Researcher: The target is a plasmid stabilization system protein from Pseudomonadota.

Target sequence: MKVILTDTAIADLVGIGRHIRMDNPARADTFVDELKDACRGLGEMPRAYALVPGYEDRAIRRRPYGNYLIFYRVDAEAVFILHVLNGAQDFERILFFKP

Starting nanobody, numbered sequentially along the chain: QVQLQESGGGLVQAGGSLRLSCTTSGFTSSIRILSWFRQAPGEEREFVGAILSIGGSTYYADSVKGRFTISRDNAKNTFYLQMNSLKTEDTAVYYCAALLKYLLDFDDPEYYDYWGQGTQVTVSS

Structure prediction before any mutation:
Amino acid sequence: MKVILTDTAIADLVGIGRHIRMDNPARADTFVDELKDACRGLGEMPRAYALVPGYEDRAIRRRPYGNYLIFYRVDAEAVFILHVLNGAQDFERILFFKP
Amino acid sequence: QVQLQESGGGLVQAGGSLRLSCTTSGFTSSIRILSWFRQAPGEEREFVGAILSIGGSTYYADSVKGRFTISRDNAKNTFYLQMNSLKTEDTAVYYCAALLKYLLDFDDPEYYDYWGQGTQVTVSS
């Protein structure tokens, strides 16, 4: 199943790489690559990870990777990566809260 | 009408440099990935490199890393492939191709819907 990153997911990965480069430049590129590989694995096993608890009707799943969470949706023809967030972030507000 | 138009191909000696251009027009959605592919006679199309619009990240095939550089000029709707330290193995028709989505497997030519006509690059020894 093909894997498509949203504009927000790409922006998240760029921000993660910049953040890590400030403290560990050698690690920044390798960790972003690991996150991309984790995203690629979702195309092979799209339903391997649970729906976000309490929001199951929204059909958004999350994969833990290190201190990060990969949020994605399974569509008929593709997996859509919606966000990649640090576990300390308020992902409920980011994903589910609308003004 | 959506169009991709390559230019700048030609004959160059090994060790030389060449810059290809890809001019884009007619797109109603933003190009999210612009990629370069190449095809030598009797071979399949090979990924050369790509540039993503958000963040400007670039990716290269191992065979061209350190020698080729992709850049863009948004004011001219043009993308460039700067090819340095050219080898006879770089002889091919070079194509630009576009994706309107951030497909993770953007190195697979089968996922591209928008292609240029190609420009010949010949590297002589």
């Amino acid at each position: 199943m093909k894997v498509i990153l949203t504009d927000t997911a790409i922006a998240d990965l760029v921000g993660i790489g910049r953040h890590i480069r400030m403290d560990n430049p050698a690690r920044a590129d390798t960790f972003v690559d690991e996150l991309k590989d984790a995203c690629r694995g979702l195309g092979e096993m799209p339903r391997a990870y649970a729906l976000v608890p309490g929001y199951e009707d929204r059909a958004i799943r999350r994969r833990p990777y290190g201190n990060y969470l990969i949020f994605y949706r399974v569509d008929a023809e593709a997996v859509f990566i919606l966000h990649v967030l640090n576990g300390a972030q308020d992902f409920e507000r980011i994903l589910f809260f609308k003004p | 009408q959506v169009q991709l138009q390559e230019s700048g191909g030609g004959l160059v000696q090994a060790g030389g440099s060449l810059r290809l251009s890809c001019t884009t027009s007619g797109f109603t959605s933003s190009i999210r990935i612009l990629s370069w592919f190449r095809q030598a006679p009797g071979e399949e199309r090979e990924f050369v490199g790509a540039i993503l619009s958000i963040g400007g990240s670039t990716y290269y095939a191992d065979s061209v890393k350190g020698r080729f550089t992709i850049s863009r000029d948004n004011a001219k709707n043009t993308f460039y492939l700067q090819m340095n330290s050219l080898k006879t193995e770089d002889t091919a028709v070079y194509y630009c191709a576009a994706l309107l989505k951030y497909l993770l497997d953007f190195d697979d030519p089968e996922y591209y819907d928008y292609w240029g006509q190609g420009t010949q690059v010949t590297v002589s020894s």

Modeller: All the structures and binding effects discussed here are computed predictions, not laboratory measurements.

Researcher: The first mutant gives the binder tyrosine in place of Arg32 and histidine in place of Ile54. Is that harmful or helpful?

Modeller: Very harmful, the prediction suggests. In the parent sequence, meaning the best design so far, Arg32 in CDR1 forms a salt bridge with target Asp7, while Ile54 in CDR2 rests against target Asp7, Ile10 and Ala11. The mutant has no reliable bound arrangement. Losing the positive charge could matter, as could replacing a hydrophobic side chain with a polar ring, but this pair cannot separate the two. Neither is kept.

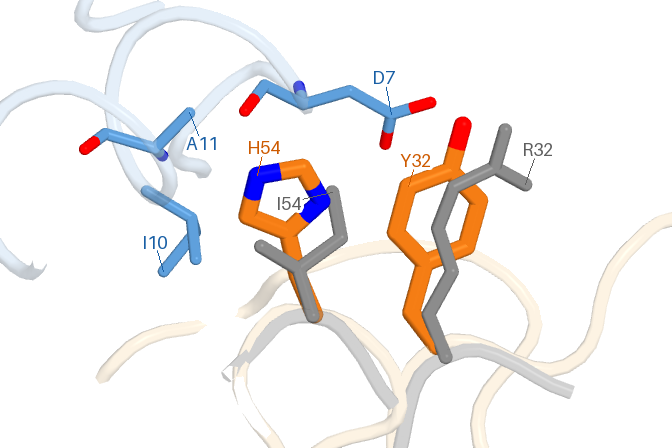
Tyrosine in place of Arg32 and histidine in place of Ile54, overlaid on the parent's pose near target Asp7, Ile10 and Ala11, with old side chains gray, new ones orange and target residues blue. Each close-up shows one of several predicted models, with close polar atoms joined by dashes; the description keeps to bonds found in a majority of the models.

Researcher: Frankly, is threonine in place of the binder's Arg32 bad news for binding?

Modeller: Yes, predicted binding suffers badly, and the binder can no longer be placed with confidence. Threonine is short and neutral, so it cannot reproduce the salt bridge to target Asp7. I infer that this charge pair helps anchor the binder. Arg32 stays.

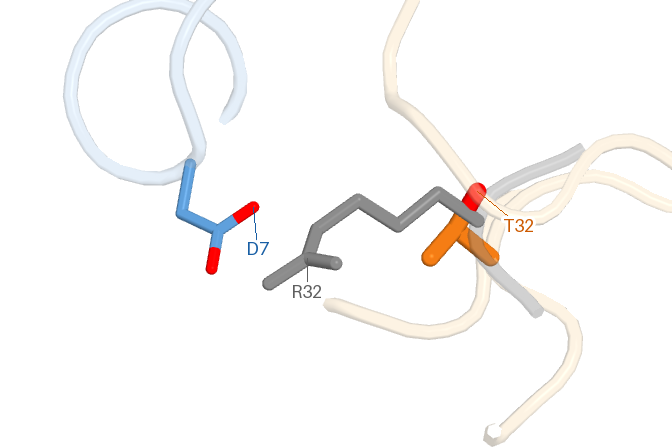
Threonine in place of Arg32, shown with target Asp7.

Researcher: Briefly, what does threonine in place of the binder's Tyr102 do to binding?

Modeller: It severely impairs it in the model. Tyr102, in CDR3, makes a backbone-to-backbone hydrogen bond with target Leu5 and lies against Leu5, Asp7 and Ile10. With threonine, no dependable complex emerges. Its backbone could in principle make the same bond, so the missing aromatic side chain is the likelier cause. The tyrosine is retained.

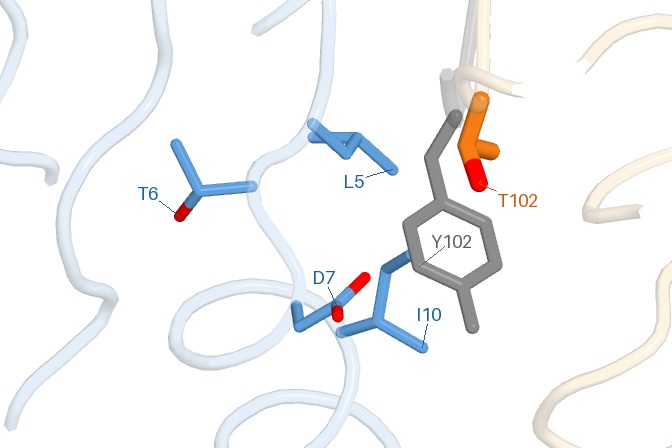
Threonine in place of Tyr102, beside target Leu5, Thr6, Asp7 and Ile10.

Researcher: Is binding diminished with glycine in place of the binder's Ser53?

Modeller: Yes, predicted binding is greatly diminished, so the serine remains. Ser53 in CDR2 has no consistent contact with the target, yet the mutant's position becomes uncertain. Direct contacts don't explain that. Glycine may loosen the loop that presents the neighbouring Ile54, but this is conjecture.

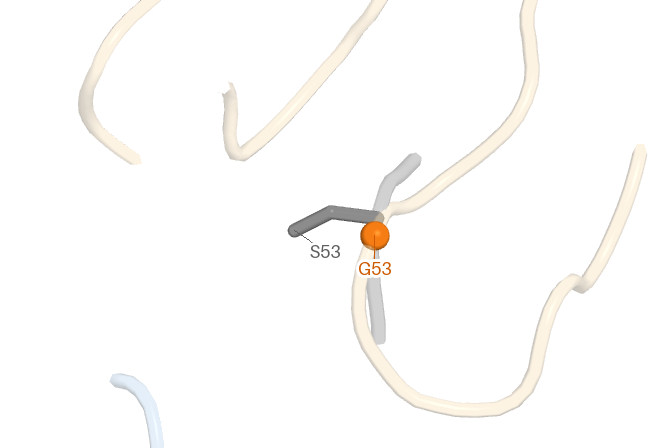
Glycine in place of Ser53, with no target residue near enough to draw.

Researcher: Can isoleucine in place of the binder's Leu103 be regarded as beneficial for engaging the target?

Modeller: Yes, it is predicted to be beneficial, and this mutant becomes the parent sequence. Leu103 in CDR3 leans on target Lys2. Isoleucine instead just grazes target Val3 and Ile4, while binder Tyr111 gains a contact with Lys2. Isoleucine is the same size as leucine but branches closer to the backbone, which favors an extended conformation. That may suit a stretch of loop running alongside a target strand, and the new tyrosine contact may also contribute.

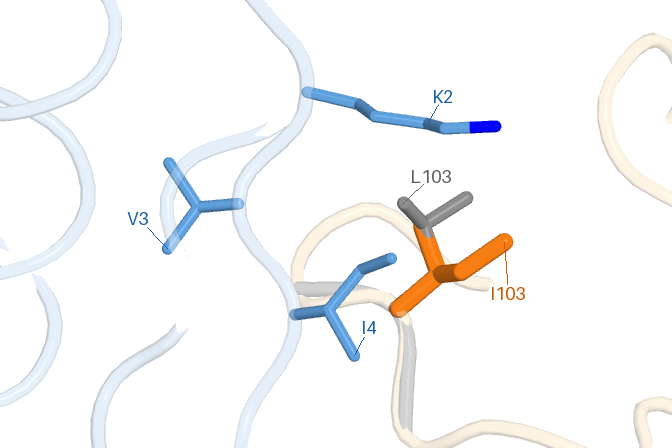
Isoleucine in place of Leu103, with target Lys2, Val3 and Ile4.

Researcher: Is valine in place of the binder's Lys101 harmful or helpful?

Modeller: Harmful, apparently: modelled binding falls, and the mutation is dropped. Both side chains at this CDR3 position touch target Ile4, but in the mutant, binder Ile54 loses its contact with target Ala11. The shorter, branched valine may subtly change how the binder sits. Facing a hydrophobic residue does not guarantee that a more hydrophobic side chain will help.

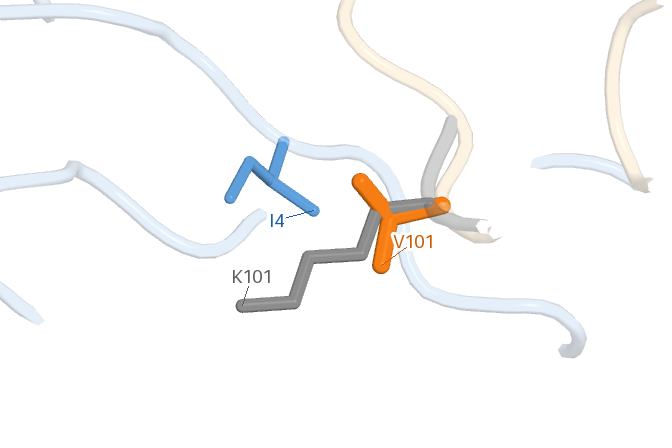
Valine in place of Lys101, next to target Ile4.

Researcher: Plainly put, is leucine in place of the binder's Tyr102 bad news?

Modeller: Yes, computed binding suffers heavily. The tyrosine's fit against target Leu5, Asp7 and Ile10 gives way to a complex too uncertain to interpret. Since leucine fails as threonine does, hydrophobicity alone seems insufficient, and this surface probably prefers tyrosine's broad, flat shape. The parent sequence is unchanged.

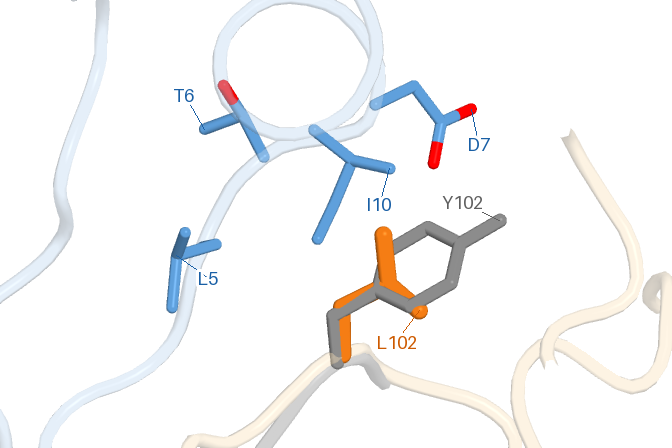
Leucine in place of Tyr102, overlaid on the parent's pose with target Leu5, Thr6, Asp7 and Ile10.

Researcher: In short, how does asparagine in place of the binder's Asp113 affect binding?

Modeller: It impairs predicted binding, so this mutant is set aside. The mutation removes a negative charge from CDR3 while roughly preserving shape. Neither residue makes a lasting contact with the target, so the interface offers no explanation.

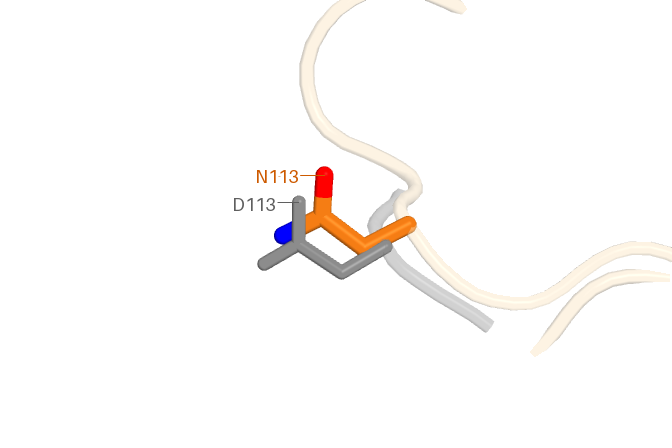
Asparagine in place of Asp113, with no target residue close enough to show.

Researcher: Is binding diminished when the binder has arginine in place of Leu52 and isoleucine in place of Gly55?

Modeller: Yes, sharply, according to the prediction. In the parent sequence, these CDR2 residues lightly brush the target, Leu52 at Ile10 and Gly55 at Val14. Arg52 brings its positive charge close to target Lys36, and Ile55 finds no stable partner. Between them, binder Ile54 loses its hold on target Asp7, Ile10 and Ala11, although binder Ile103 gains contact with target Lys2. Charge repulsion and a loop distorted by replacing glycine are both plausible causes. Neither mutation goes forward.

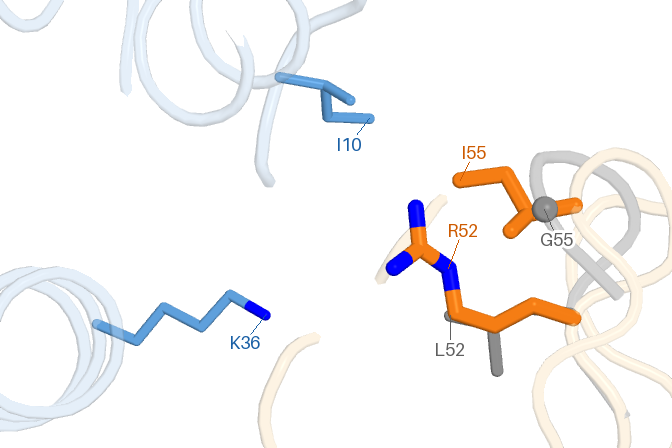
Arginine in place of Leu52 and isoleucine in place of Gly55, with the parent overlaid on the new pose near target Ile10 and Lys36.

Researcher: Can arginine in place of Ile54, with leucine in place of Ile103, be considered beneficial for the binder?

Modeller: No, the pair is predicted to be strongly detrimental and is discarded. No trustworthy arrangement replaces the contacts of Ile54 with target Asp7, Ile10 and Ala11, or the light touch of Ile103 on target Val3 and Ile4. Leucine merely restores the starting residue, which supports a defined complex, so suspicion falls on arginine. A long, charged side chain probably fits that largely nonpolar patch poorly, even with Asp7 nearby.

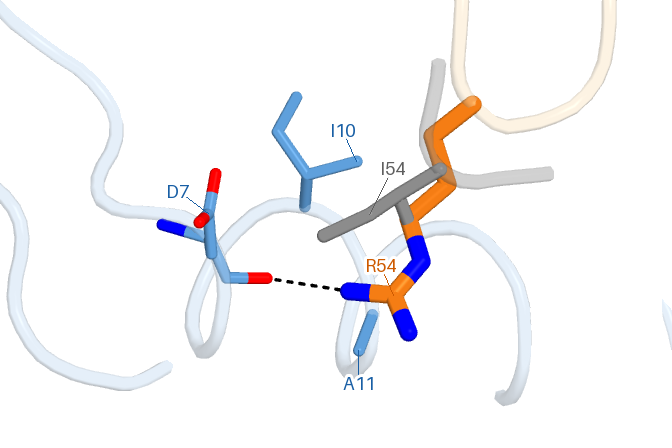
Arginine in place of Ile54, with target Asp7, Ile10 and Ala11.

Researcher: Is it harmful or helpful to give the binder histidine in place of Leu52 and glutamine in place of Leu104?

Modeller: Very harmful, going by the model, which cannot settle on a bound position. Leu104 in CDR3 normally shares a backbone hydrogen bond with target Val3 and nestles between Val3 and Leu5 on the strand and the helical residues Lys36, Cys39 and Arg40. A polar amide probably suits that groove poorly, although histidine could also disturb the spot where Leu52 skims target Ile10. Both leucines stay.

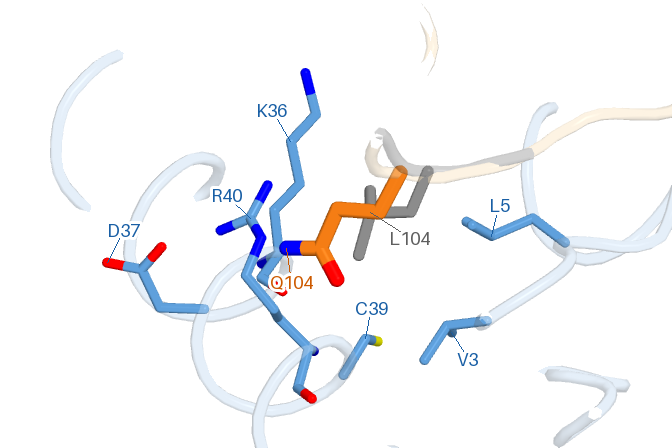
Glutamine in place of Leu104, overlaid on the parent's pose among target Val3, Leu5, Lys36, Asp37, Cys39 and Arg40.

Researcher: Candidly, are serine in place of Ile54 and tryptophan in place of Tyr102 bad news for the binder?

Modeller: Yes, expected binding drops steeply, and there is no credible complex to inspect. Both original residues touch target Asp7 and Ile10, so the mutations alter the same patch. Serine offers less nonpolar surface, while tryptophan demands more room. Either could be responsible, and neither is adopted.

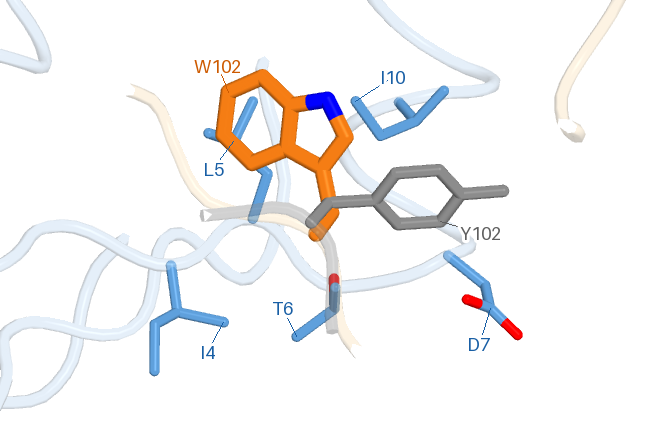
Tryptophan in place of Tyr102, overlaid on the parent's pose with target Ile4, Leu5, Thr6, Asp7 and Ile10.

Researcher: Briefly, what do histidine in place of the binder's Phe106 and asparagine in place of its Asp113 do to binding?

Modeller: They improve it in the prediction, and both enter the parent sequence alongside Ile103. Neither CDR3 position touches the target consistently, before or after, so contacts don't account for the gain. Asn113 alone is unfavorable in the same background, which points to His106 as the helpful difference, perhaps through the loop's conformation. Whether it would help without Asn113 is unknown.

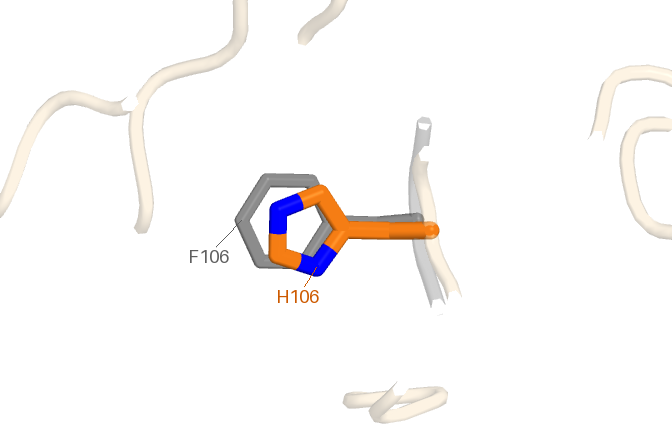
Histidine in place of Phe106, with no target residue within drawing range.

Researcher: Is binding diminished when the binder carries tryptophan in place of Tyr102 and phenylalanine in place of Leu104?

Modeller: Yes, modelled binding is far weaker, and the docking becomes unreliable. The original residues make the backbone hydrogen bonds to target Leu5 and Val3, respectively. Enlarging both side chains may crowd the interface and keep the backbones apart, though their separate effects are unresolved. The parent sequence stands.

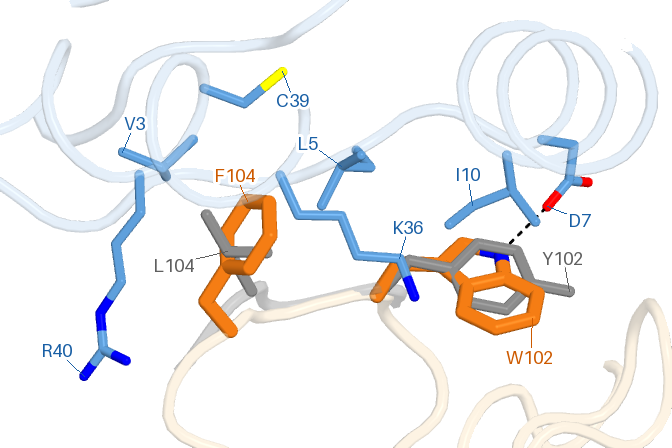
Tryptophan in place of Tyr102 and phenylalanine in place of Leu104, with target Val3, Leu5, Asp7, Ile10, Lys36, Cys39 and Arg40.

Researcher: Can leucine in place of Ser53, with tryptophan in place of Tyr102, be counted as beneficial for the binder?

Modeller: No, the computed effect is highly detrimental, and both are rejected. Trp102 keeps the backbone bond to target Leu5 and the contacts with Leu5, Asp7 and Ile10, even adding a hydrogen bond to Asp7. Leu53, like serine, has no persistent target contact. However, binder Ile54 loses touch with target Asp7 and Ala11. Either bulkier residue might displace it, and the extra hydrogen bond evidently does not compensate.

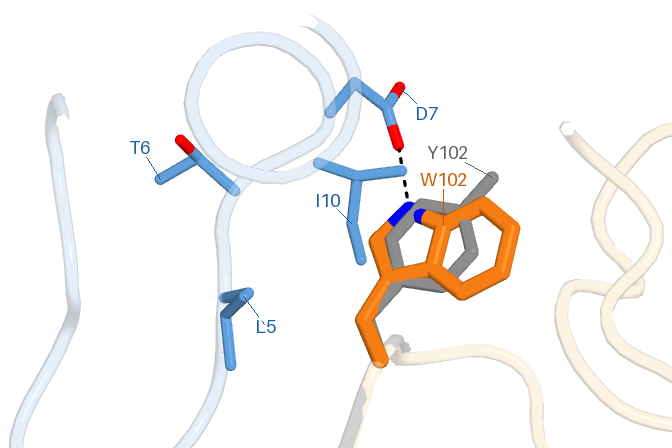
Tryptophan in place of Tyr102, beside target Leu5, Thr6, Asp7 and Ile10.

Researcher: Are valine in place of the binder's Lys101 and glutamine in place of its Leu104 harmful or helpful?

Modeller: Very harmful, as predicted by the model, so neither is kept. Val101 still touches target Ile4. Gln104 preserves the backbone bond to target Val3 and most of leucine's contacts, and adds a hydrogen bond to the backbone of target Lys36, but loses contact with Cys39. Burying an amide may cost more than that bond repays. Valine is unfavorable by itself in an earlier parent sequence, so glutamine cannot be assigned all the blame.

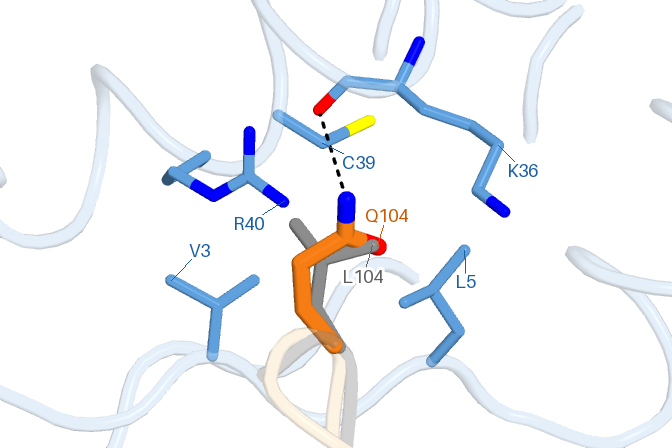
Glutamine in place of Leu104, among target Val3, Leu5, Lys36, Cys39 and Arg40.

Researcher: Which design comes out best overall?

Modeller: The one with isoleucine in place of Leu103, histidine in place of Phe106 and asparagine in place of Asp113. It is predicted to bind far better than the starting nanobody, with a confidently modelled interface.

Final sequence: QVQLQESGGGLVQAGGSLRLSCTTSGFTSSIRILSWFRQAPGEEREFVGAILSIGGSTYYADSVKGRFTISRDNAKNTFYLQMNSLKTEDTAVYYCAALLKYILDHDDPEYYNYWGQGTQVTVSS

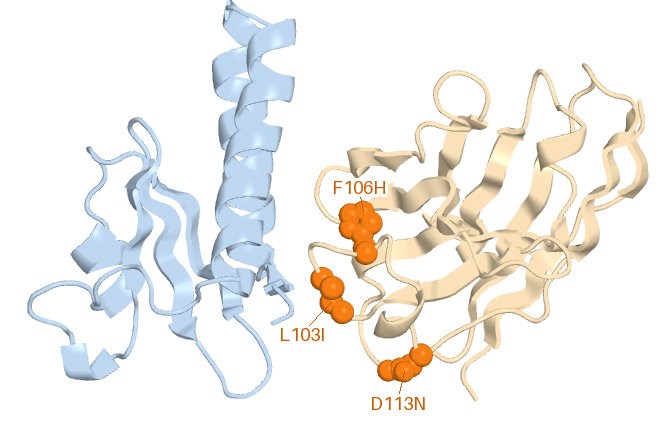
The whole final complex, with the target pale blue, the binder pale orange and the side chains that differ from the start as orange spheres.

Researcher: What does this target want from a binder?

Modeller: The predictions favor a CDR3 that pairs its backbone with the target strand at Val3 and Leu5. Binder Tyr102 supplies a flat ring against target Leu5, Asp7 and Ile10, and binder Leu104 fills the groove between strand and helix with a medium-sized nonpolar side chain. Between them, isoleucine is preferred to leucine. In CDR2, hydrophobic Ile54 covers target Asp7, Ile10 and Ala11.

Around that core, binder Arg32 and Asp105 provide opposite charges for target Asp7 and Arg40, and binder Lys101 rests on target Ile4. Binder Tyr59 hydrogen-bonds to target Lys36, and binder Tyr111 lies against target Lys2, though these two and Asp105 are untested by mutation. Away from the contacts, the predictions favor keeping Ser53 and pairing His106 with Asn113.

They argue against removing the binder's charge at 32, shrinking Tyr102, or placing arginine at 54 or valine at 101. Less certainly, because the mutations come in pairs, they also disfavor tryptophan at 102, a polar or larger residue at 104, and positive charge near target Lys36.